The target is the bacterial 3-deoxy-D-manno-octulosonate 8-phosphate phosphatase KdsC.

Target sequence: MADLAEPLHRVKARAAKIRLAAFDVDGVLTDGSLILGDRGEQFKVFHTHDGQGLTMLREAGLHIAVISGRSSAAVEERMADLGIRYVYQGASDKLSIFNALLRELGLSAEQAAFMGDDVPDLPVMIRAGLAVAVADAHYLVCQHAHWRTRHPGGCGAVRELCELLLDAQGALANLYDRYLR

Starting minibinder sequence: MKKVIKELKKLLKKAKSKKNKKAVKLLIARAKRYAKIDKKHKKYYNKNAKKLTKEEKKLLIDTNRNAMIRILRRLMNALRRAIARDNARRRAQ

Folding the sequences together gives this model.
């Protein structure tokens, strides 16, 4: 019972169906650190490899969303830079946001991936078609994930999922060939 | 966002240093940008998200609006404290 992670071929089969990739922010796109200024600023540290992965995912036509319980201007600025339109901050009920987004997009939960790190992510993760835990996620999140990344949050975990999705859908090799010419 | 902008304009009148005046003016500019974003979100969901119920549209619109308001109020409250400290310091001199 200690290892509930699925074999890689099943993870790839789930990944092949994904049309929406949704992410928590703190502890997923960041390492979970809170850096607060004395004028109310919230500073976030994002990883550039994650940004490139998200850009490639968007260009491949997958929908991207972020669903965060916190609110910060840094997240708004970063998502705008990445061209990510579905940004929901201050979401105390992440599942309701997730379900409404699925309805808008005409997708089933089986067609959505969710990457999380902590207990508030569980209601979405137990319902998503592909639930992904970052390497340093809470143990309960890891137990309920289909796949666990090698990298921790804020250190390339998001990039790993982006590449898994692109690879499972046959888009990764062709995309990288563009850069190797 | 109108209410927050009104409160910020009142706060600007209380700010005495160039530094604090500039910080409040920058926050007013951010609030105006957020008002434009809110208007675009409402327009998008009212015209383009036809499969959503009225409640789902409200949820998505309000979540974005409330997050932006929360960001603005956190920054405004920090500025309010900084201005109050500066004003108290000036009275003590």
């Amino acid at each position: 019972m200690a290892d509930l992670a699925e074999p890689l071929h099943r993870v790839k089969a789930r990944a092949a169906k994904i049309r929406l990739a949704a992410f928590d922010v703190d502890g997923v796109l960041t390492d979970g650190s809170l850096i607060l200024g004395d004028r109310g600023e919230q500073f976030k540290v994002f990883h550039t490899h994650d940004g490139q992965g998200l850009t490639m995912l968007r260009e491949a036509g997958l929908h991207i969303a972020v669903i965060s319980g916190r609110s910060s201007a840094a997240v708004e600025e970063r998502m705008a830079d990445l061209g990510i339109r579905y940004v929901y901050q201050g979401a105390s009920d992440k599942l309701s946001i997730f379900n409404a987004l699925l309805r808008e997009l005409g997708l089933s939960a089986e067609q959505a991936a969710f990457m999380g790190d902590d207990v508030p992510d569980l209601p979405v993760m137990i319902r998503a078609g592909l639930a992904v835990a970052v390497a340093d996620a809470h143990y309960l999140v890891c137990q309920h994930a289909h796949w666990r990344t090698r990298h921790p949050g804020g250190c390339g975990a998001v990039r790993e999922l982006c590449e898994l999705l692109l690879d499972a859908q046959g888009a990764l090799a062709n995309l990288y060939d563009r850069y190797l010419r | 966002m109108k209410k927050v902008i009104k409160e910020l304009k009142k706060l600007l009148k209380k700010a005495k240093s160039k530094k604090n005046k500039k910080a409040v003016k920058l926050l007013i500019a951010r609030a105006k940008r957020y008002a434009k974003i809110d208007k675009k979100h409402k327009k998008y969901y009212n015209k383009n998200a036809k499969k959503l119920t009225k409640e789902e549209k409200k949820l998505l619109i309000d979540t974005n609006r409330n997050a932006m308001i929360r960001i603005l109020r956190r920054l405004m409250n920090a500025l309010r404290r900084a201005i109050a400290r500066d004003n108290a310091r000036r009275r003590a001199q």

All structures and effects described here are computed predictions, unverified by experiment.

## Mutant 1: positions 19 and 52

K19→M/L52→F is predicted to make the binder bind far worse. Binder K19 sits near the like-charged target R39, while L52, in the loop between helices 2 and 3, rests against target R103 and E104. Relieving repulsion should help, so the bulkier phenylalanine is the likelier problem, but the mutant cannot be placed reliably on the target. The starting design remains the running best.

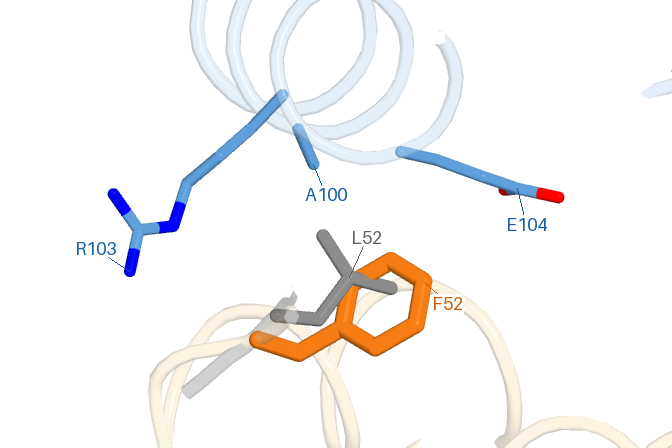
L52→F beside target A100, R103 and E104, with the old side chain gray, the new one orange and the target blue. Each close-up shows one of several predicted models, with close polar atoms joined by dashes; the text goes by what most predictions agree on, which may be fewer bonds.

## Mutant 2: positions 51 and 56

Relative to the running best, K51→R/E56→K greatly weakens the modelled association. Binder K51 only grazes target R103, whereas E56, on helix 3, forms a salt bridge with it. Reversing that charge plausibly turns attraction into repulsion, though no dependable complex emerges. Neither change is kept.

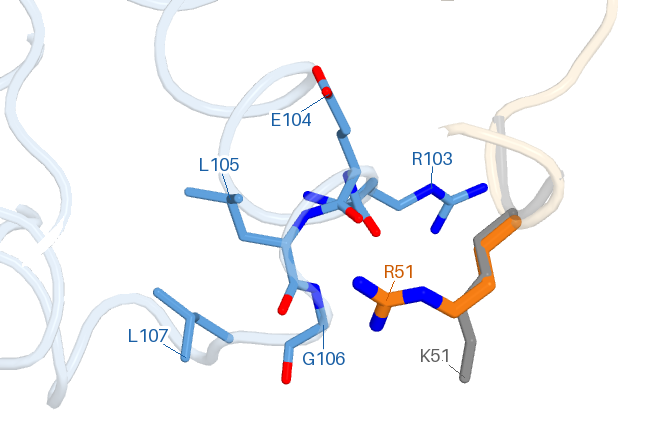
K51→R, overlaid on the earlier pose, near target R103, E104 and G106.

## Mutant 3: positions 51 and 75

The K51→R/L75→Q mutant is expected to gain affinity. Binder R51 reaches target R103, E104 and G106 and hydrogen-bonds to the E104 backbone. Binder Q75 meets target G40 as leucine did, now joined by binder R74, while binder R30 loses its salt bridge to target E77. Either change may help, and the result points to E56→K as the previous mutant's trouble. Both changes carry forward.

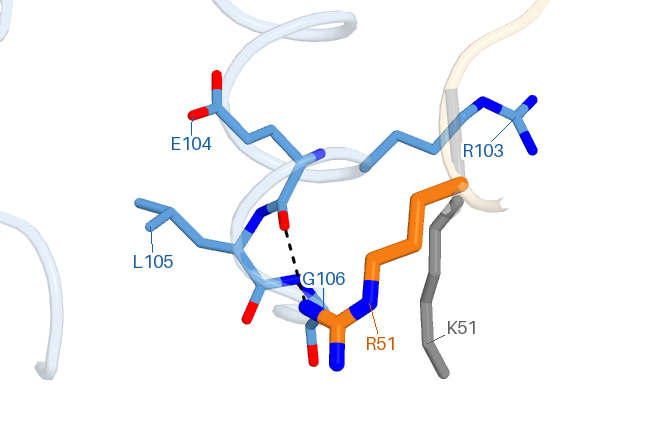
K51→R beside target R103, E104 and G106.

## Mutant 4: positions 44 and 56

In the prediction, Y44→H/E56→D looks like a wash. On helix 2, binder H44 retains tyrosine's hydrogen bond to target E104 but not the one to Y86. Binder D56 still pairs with target R103, suggesting that a shorter acid suffices. The running best stands.

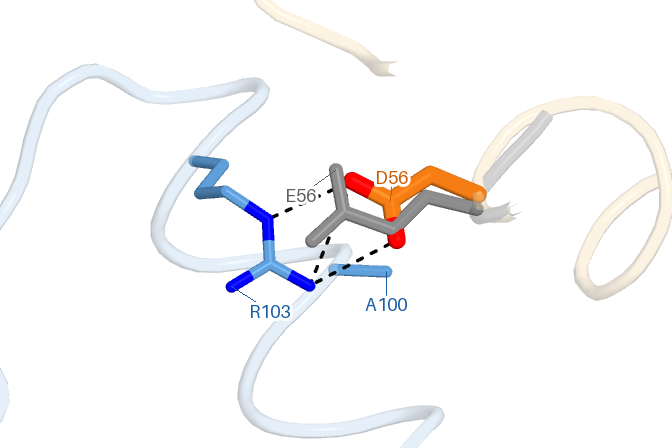
E56→D beside target A100 and R103.

## Mutant 5: positions 51 and 71

Carrying R51→N/I71→N, the binder is predicted to attach less firmly. Binder N51 still hydrogen-bonds to the target backbone but covers less surface. Binder I71 nestles against target S71, S72 and A73, which asparagine only skims. Looser packing at either site could explain the loss, and both changes are dropped.

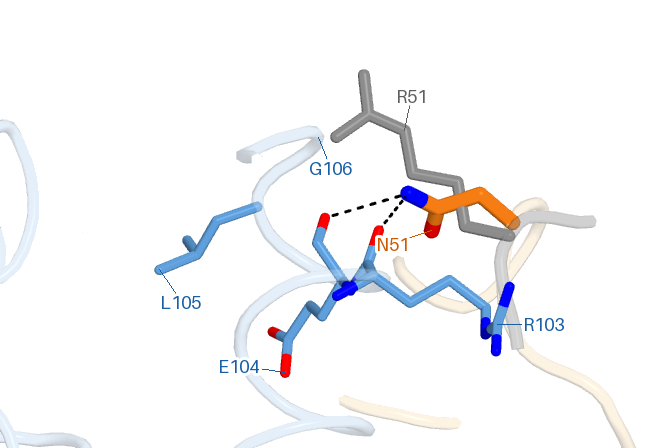
R51→N beside target R103, E104 and G106.

## Mutant 6: positions 68 and 79

M68→L/L79→E improves the binder's predicted binding. On helix 3, L68 settles against target E76, where methionine had no lasting contact. Binder E79 stays against target R39 and adds a salt bridge, although binder R33 loses one to target E77. Better packing, charge pairing or both may be responsible. This becomes the running best.

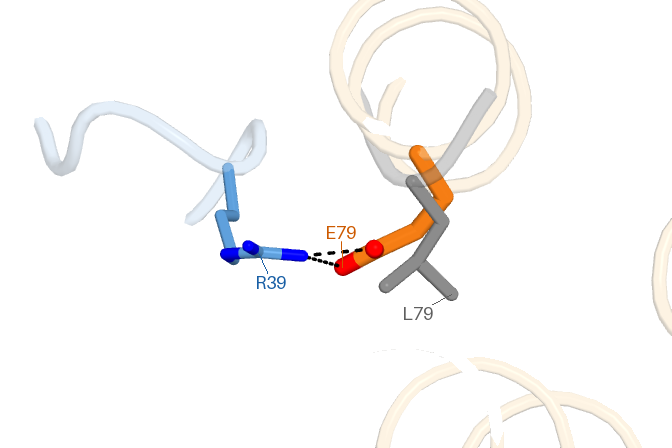
L79→E beside target R39.

## Mutant 7: positions 48 and 64

Compared with the running best, N48→H/N64→R strengthens the computed association. Binder position 48 makes no persistent contact either way. Binder N64 merely brushes target V87, but R64 forms a salt bridge with target E76, hydrogen-bonds to the V87 backbone and lies along V87 and Y88. Arginine's reach and charge offer a likely explanation, though the changes are not tested separately. Both are kept.

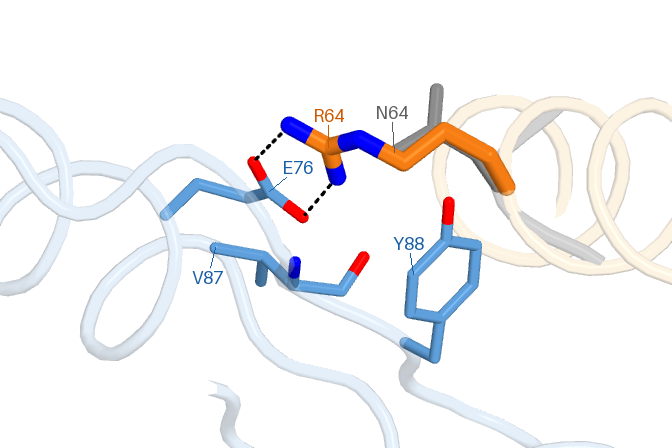
N64→R among target E76, V87 and Y88.

## Mutant 8: positions 64 and 70

The R64→L/R70→S mutant is expected to lose much of its affinity, and yields no trustworthy bound structure. Leucine cannot reproduce binder R64's polar bonds to target E76 and V87. Since binder R70 has only a glancing contact with target S71, position 64 probably matters more. The mutant is discarded.

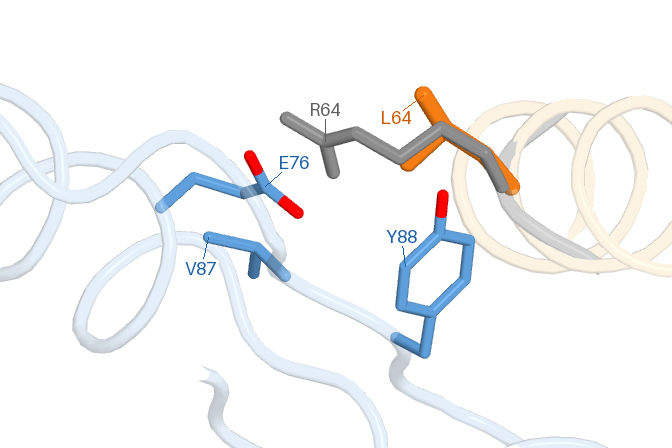
R64→L, overlaid on the earlier pose, near target E76, V87 and Y88.

## Mutant 9: positions 33 and 34

As modelled, R33→H/Y34→K looks like a large step backward. On binder helix 2, Y34 leans on target E76 and R33 grazes target E77, while neither replacement holds a contact. Binder N20 also lets go of target R39, and binder H41 of target Y88, suggesting that the helix is disturbed more widely. Neither change survives.

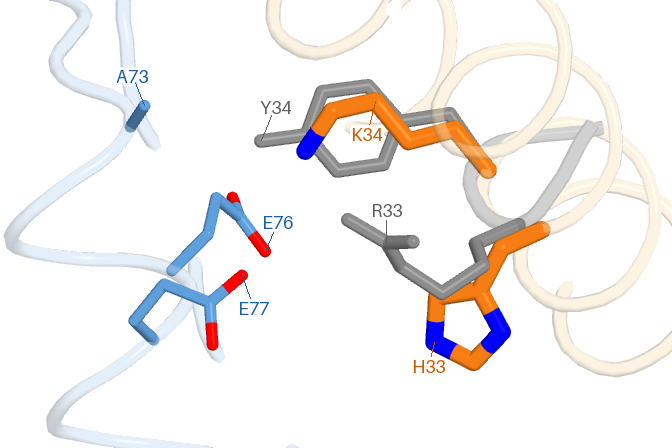
R33→H/Y34→K near target A73, E76 and E77.

## Mutant 10: positions 63 and 64

With T63→I/R64→N, the binder is expected to attach far less firmly. Binder I63 keeps threonine's contact with target I97 but trades Y88 for G90 and A91. Binder N64 gives up arginine's bonds and hardly reaches target V87, and binder N20 and H41 again lose their partners. Reduced contact around target Y88 may be the shared cost. The running best is unchanged.

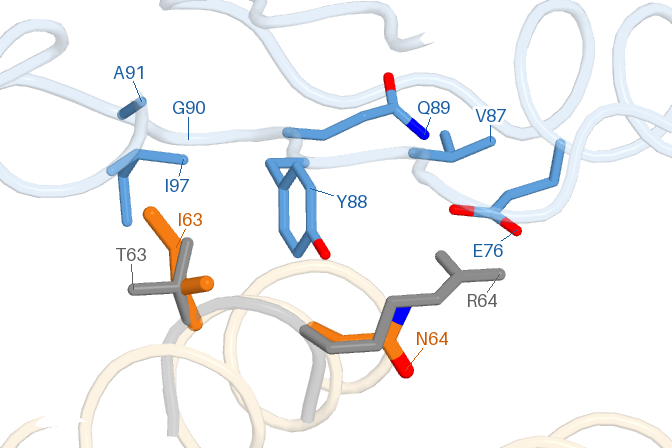
T63→I/R64→N among target E76, V87, Y88 and I97.

## Mutant 11: positions 79 and 82

E79→F/A82→S leaves predicted binding about the same. Binder F79 lies against target R39 without the salt bridge, and binder S82 loses alanine's faint contact with that arginine. The bridge may be dispensable, or the aromatic ring may compensate. The changes are not adopted.

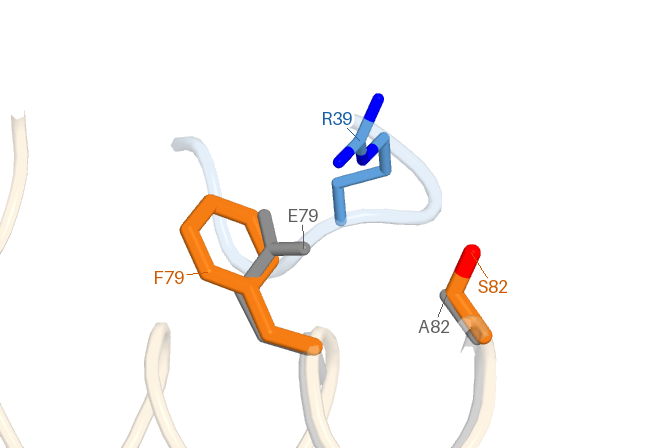
E79→F/A82→S near target R39.

## Mutant 12: positions 33 and 56

Against the running best, R33→K/E56→W sharply weakens the predicted association, leaving no reliable complex to inspect. The first change preserves charge at a marginal contact with target E77. The second puts a large neutral ring where binder E56 meets target A100 and pairs with R103, making it the likelier cause. Both are dropped.

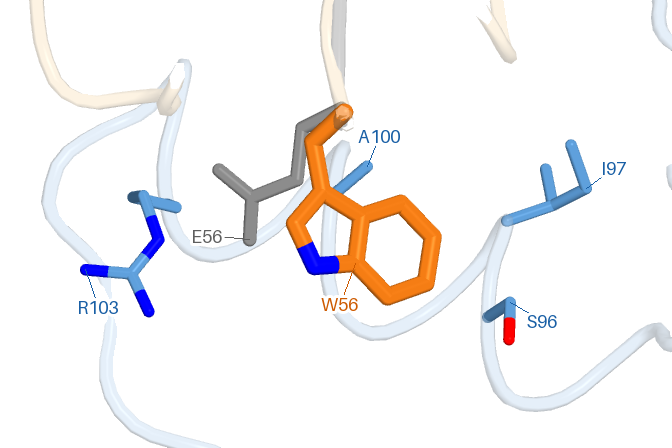
E56→W, overlaid on the earlier pose, near target I97, A100 and R103.

## Mutant 13: positions 52 and 64

The L52→V/R64→M mutant is predicted to lose a great deal of affinity. Binder L52 spans target A100, R103 and E104, but the shorter valine reaches only E104. Binder M64 retains only target Y88, suggesting that length without polar bonds is insufficient. Binder Q75 also leaves target G40. Either change could be costly, and neither is kept.

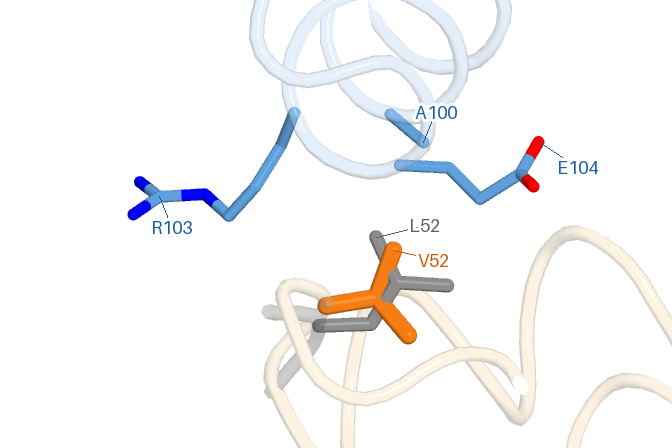
L52→V beside target A100, R103 and E104.

## Mutant 14: positions 67 and 79

A67→S/E79→L looks like a draw in the model. Binder S67 stays against target Q89 and adds a hydrogen bond to target S71, while binder L79 touches target R39 without a salt bridge. Binder R30 and Q75 gain bonds to target E41. These gains and losses may cancel, or each may matter little. The running best stays.

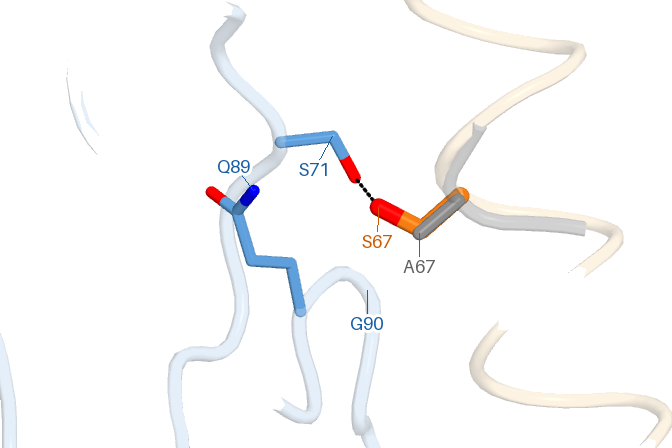
A67→S beside target S71, Q89 and G90.

## Mutant 15: positions 20 and 71

Carrying N20→D/I71→S, the binder is modelled to hold on far less firmly. Binder D20 turns a hydrogen bond with target R39 into a salt bridge. At binder position 71, serine swaps isoleucine's packing for a hydrogen bond to the backbone of target A73. More polar bonds appear elsewhere, yet they apparently cannot replace that nonpolar bulk. The mutant is set aside.

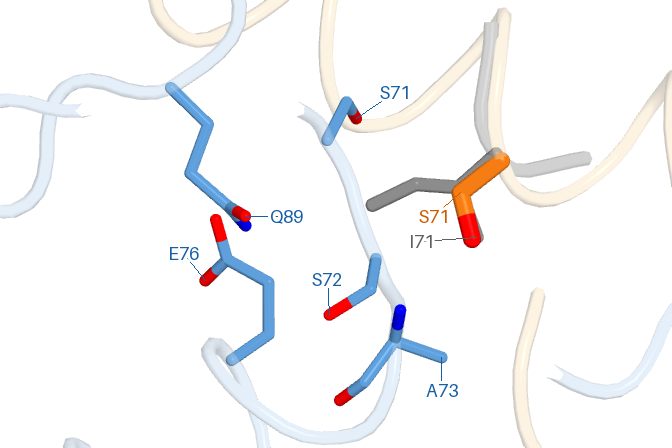
Binder I71→S beside target S71, S72 and A73.

## Mutant 16: positions 56 and 70

E56→Y/R70→N makes computed binding far worse, with no credible placement on the target. Binder R70 only skims target S71, whereas tyrosine cannot supply binder E56's salt bridge to target R103. Each mutant lacking this acid has fared badly, which implicates it, although a second change is always present. Neither change is retained.

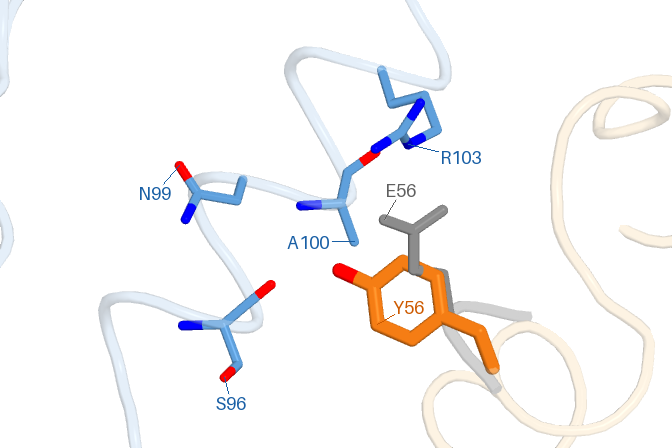
E56→Y, overlaid on the earlier pose, near target S96, A100 and R103.

## Mutant 17: positions 34 and 44

Relative to the running best, Y34→W/Y44→I weakens the modelled association. Binder W34 keeps target E76 and adds A73 and a hydrogen bond to E77, which binder R30 and R33 also engage. Binder I44 keeps target R85 but loses tyrosine's contact and hydrogen bond with target E104, and binder Q75 leaves target G40. These losses may outweigh the gains. Both changes are dropped.

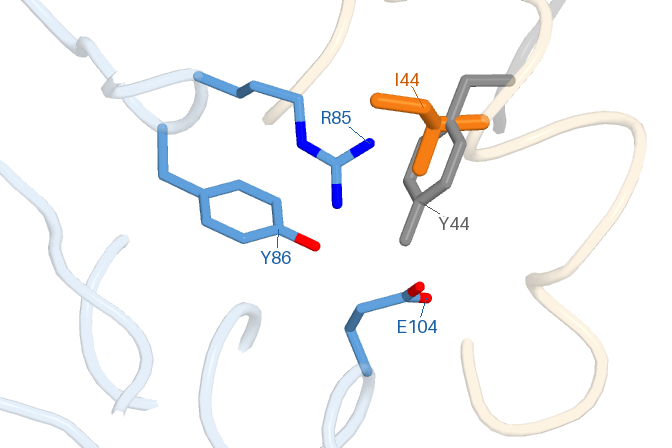
Y44→I beside target R85, Y86 and E104.

## What the predictions favor

The overall best is mutant 7, carrying N48→H/K51→R/N64→R/M68→L/L75→Q/L79→E. It is predicted to bind far better than the start, with a confidently modelled interface.

Final sequence: MKKVIKELKKLLKKAKSKKNKKAVKLLIARAKRYAKIDKKHKKYYNKHAKRLTKEEKKLLIDTRRNALIRILRRQMNAERRAIARDNARRRAQ

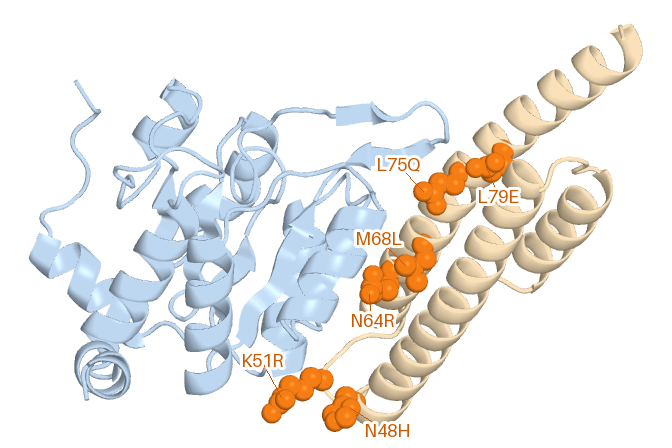
The final complex, with the target pale blue, the binder pale orange and the changed side chains as orange spheres.

The predictions favor two charged anchors on binder helix 3: an acid at 56 facing target R103, and arginine at 64 reaching target E76, V87 and Y88. Between them, binder L59, L60 and T63 cover the surface around target Y88 and I97, though the leucines are untested. Further along, nonpolar bulk at binder position 71 suits target S71 to A73.

In the binder's loop, R51 and L52 appear to suit the patch around target R103. On helix 2, the model favors an aromatic residue at 34 against target E76 and a hydrogen-bonding ring at 44 facing target E104. Binder position 79 is tolerant, accepting glutamate, leucine or phenylalanine.

Because changes come in pairs, these preferences are inferences. They argue against basic or aromatic residues at binder position 56, neutral ones at 64, small polar ones at 71 and, less certainly, resizing L52.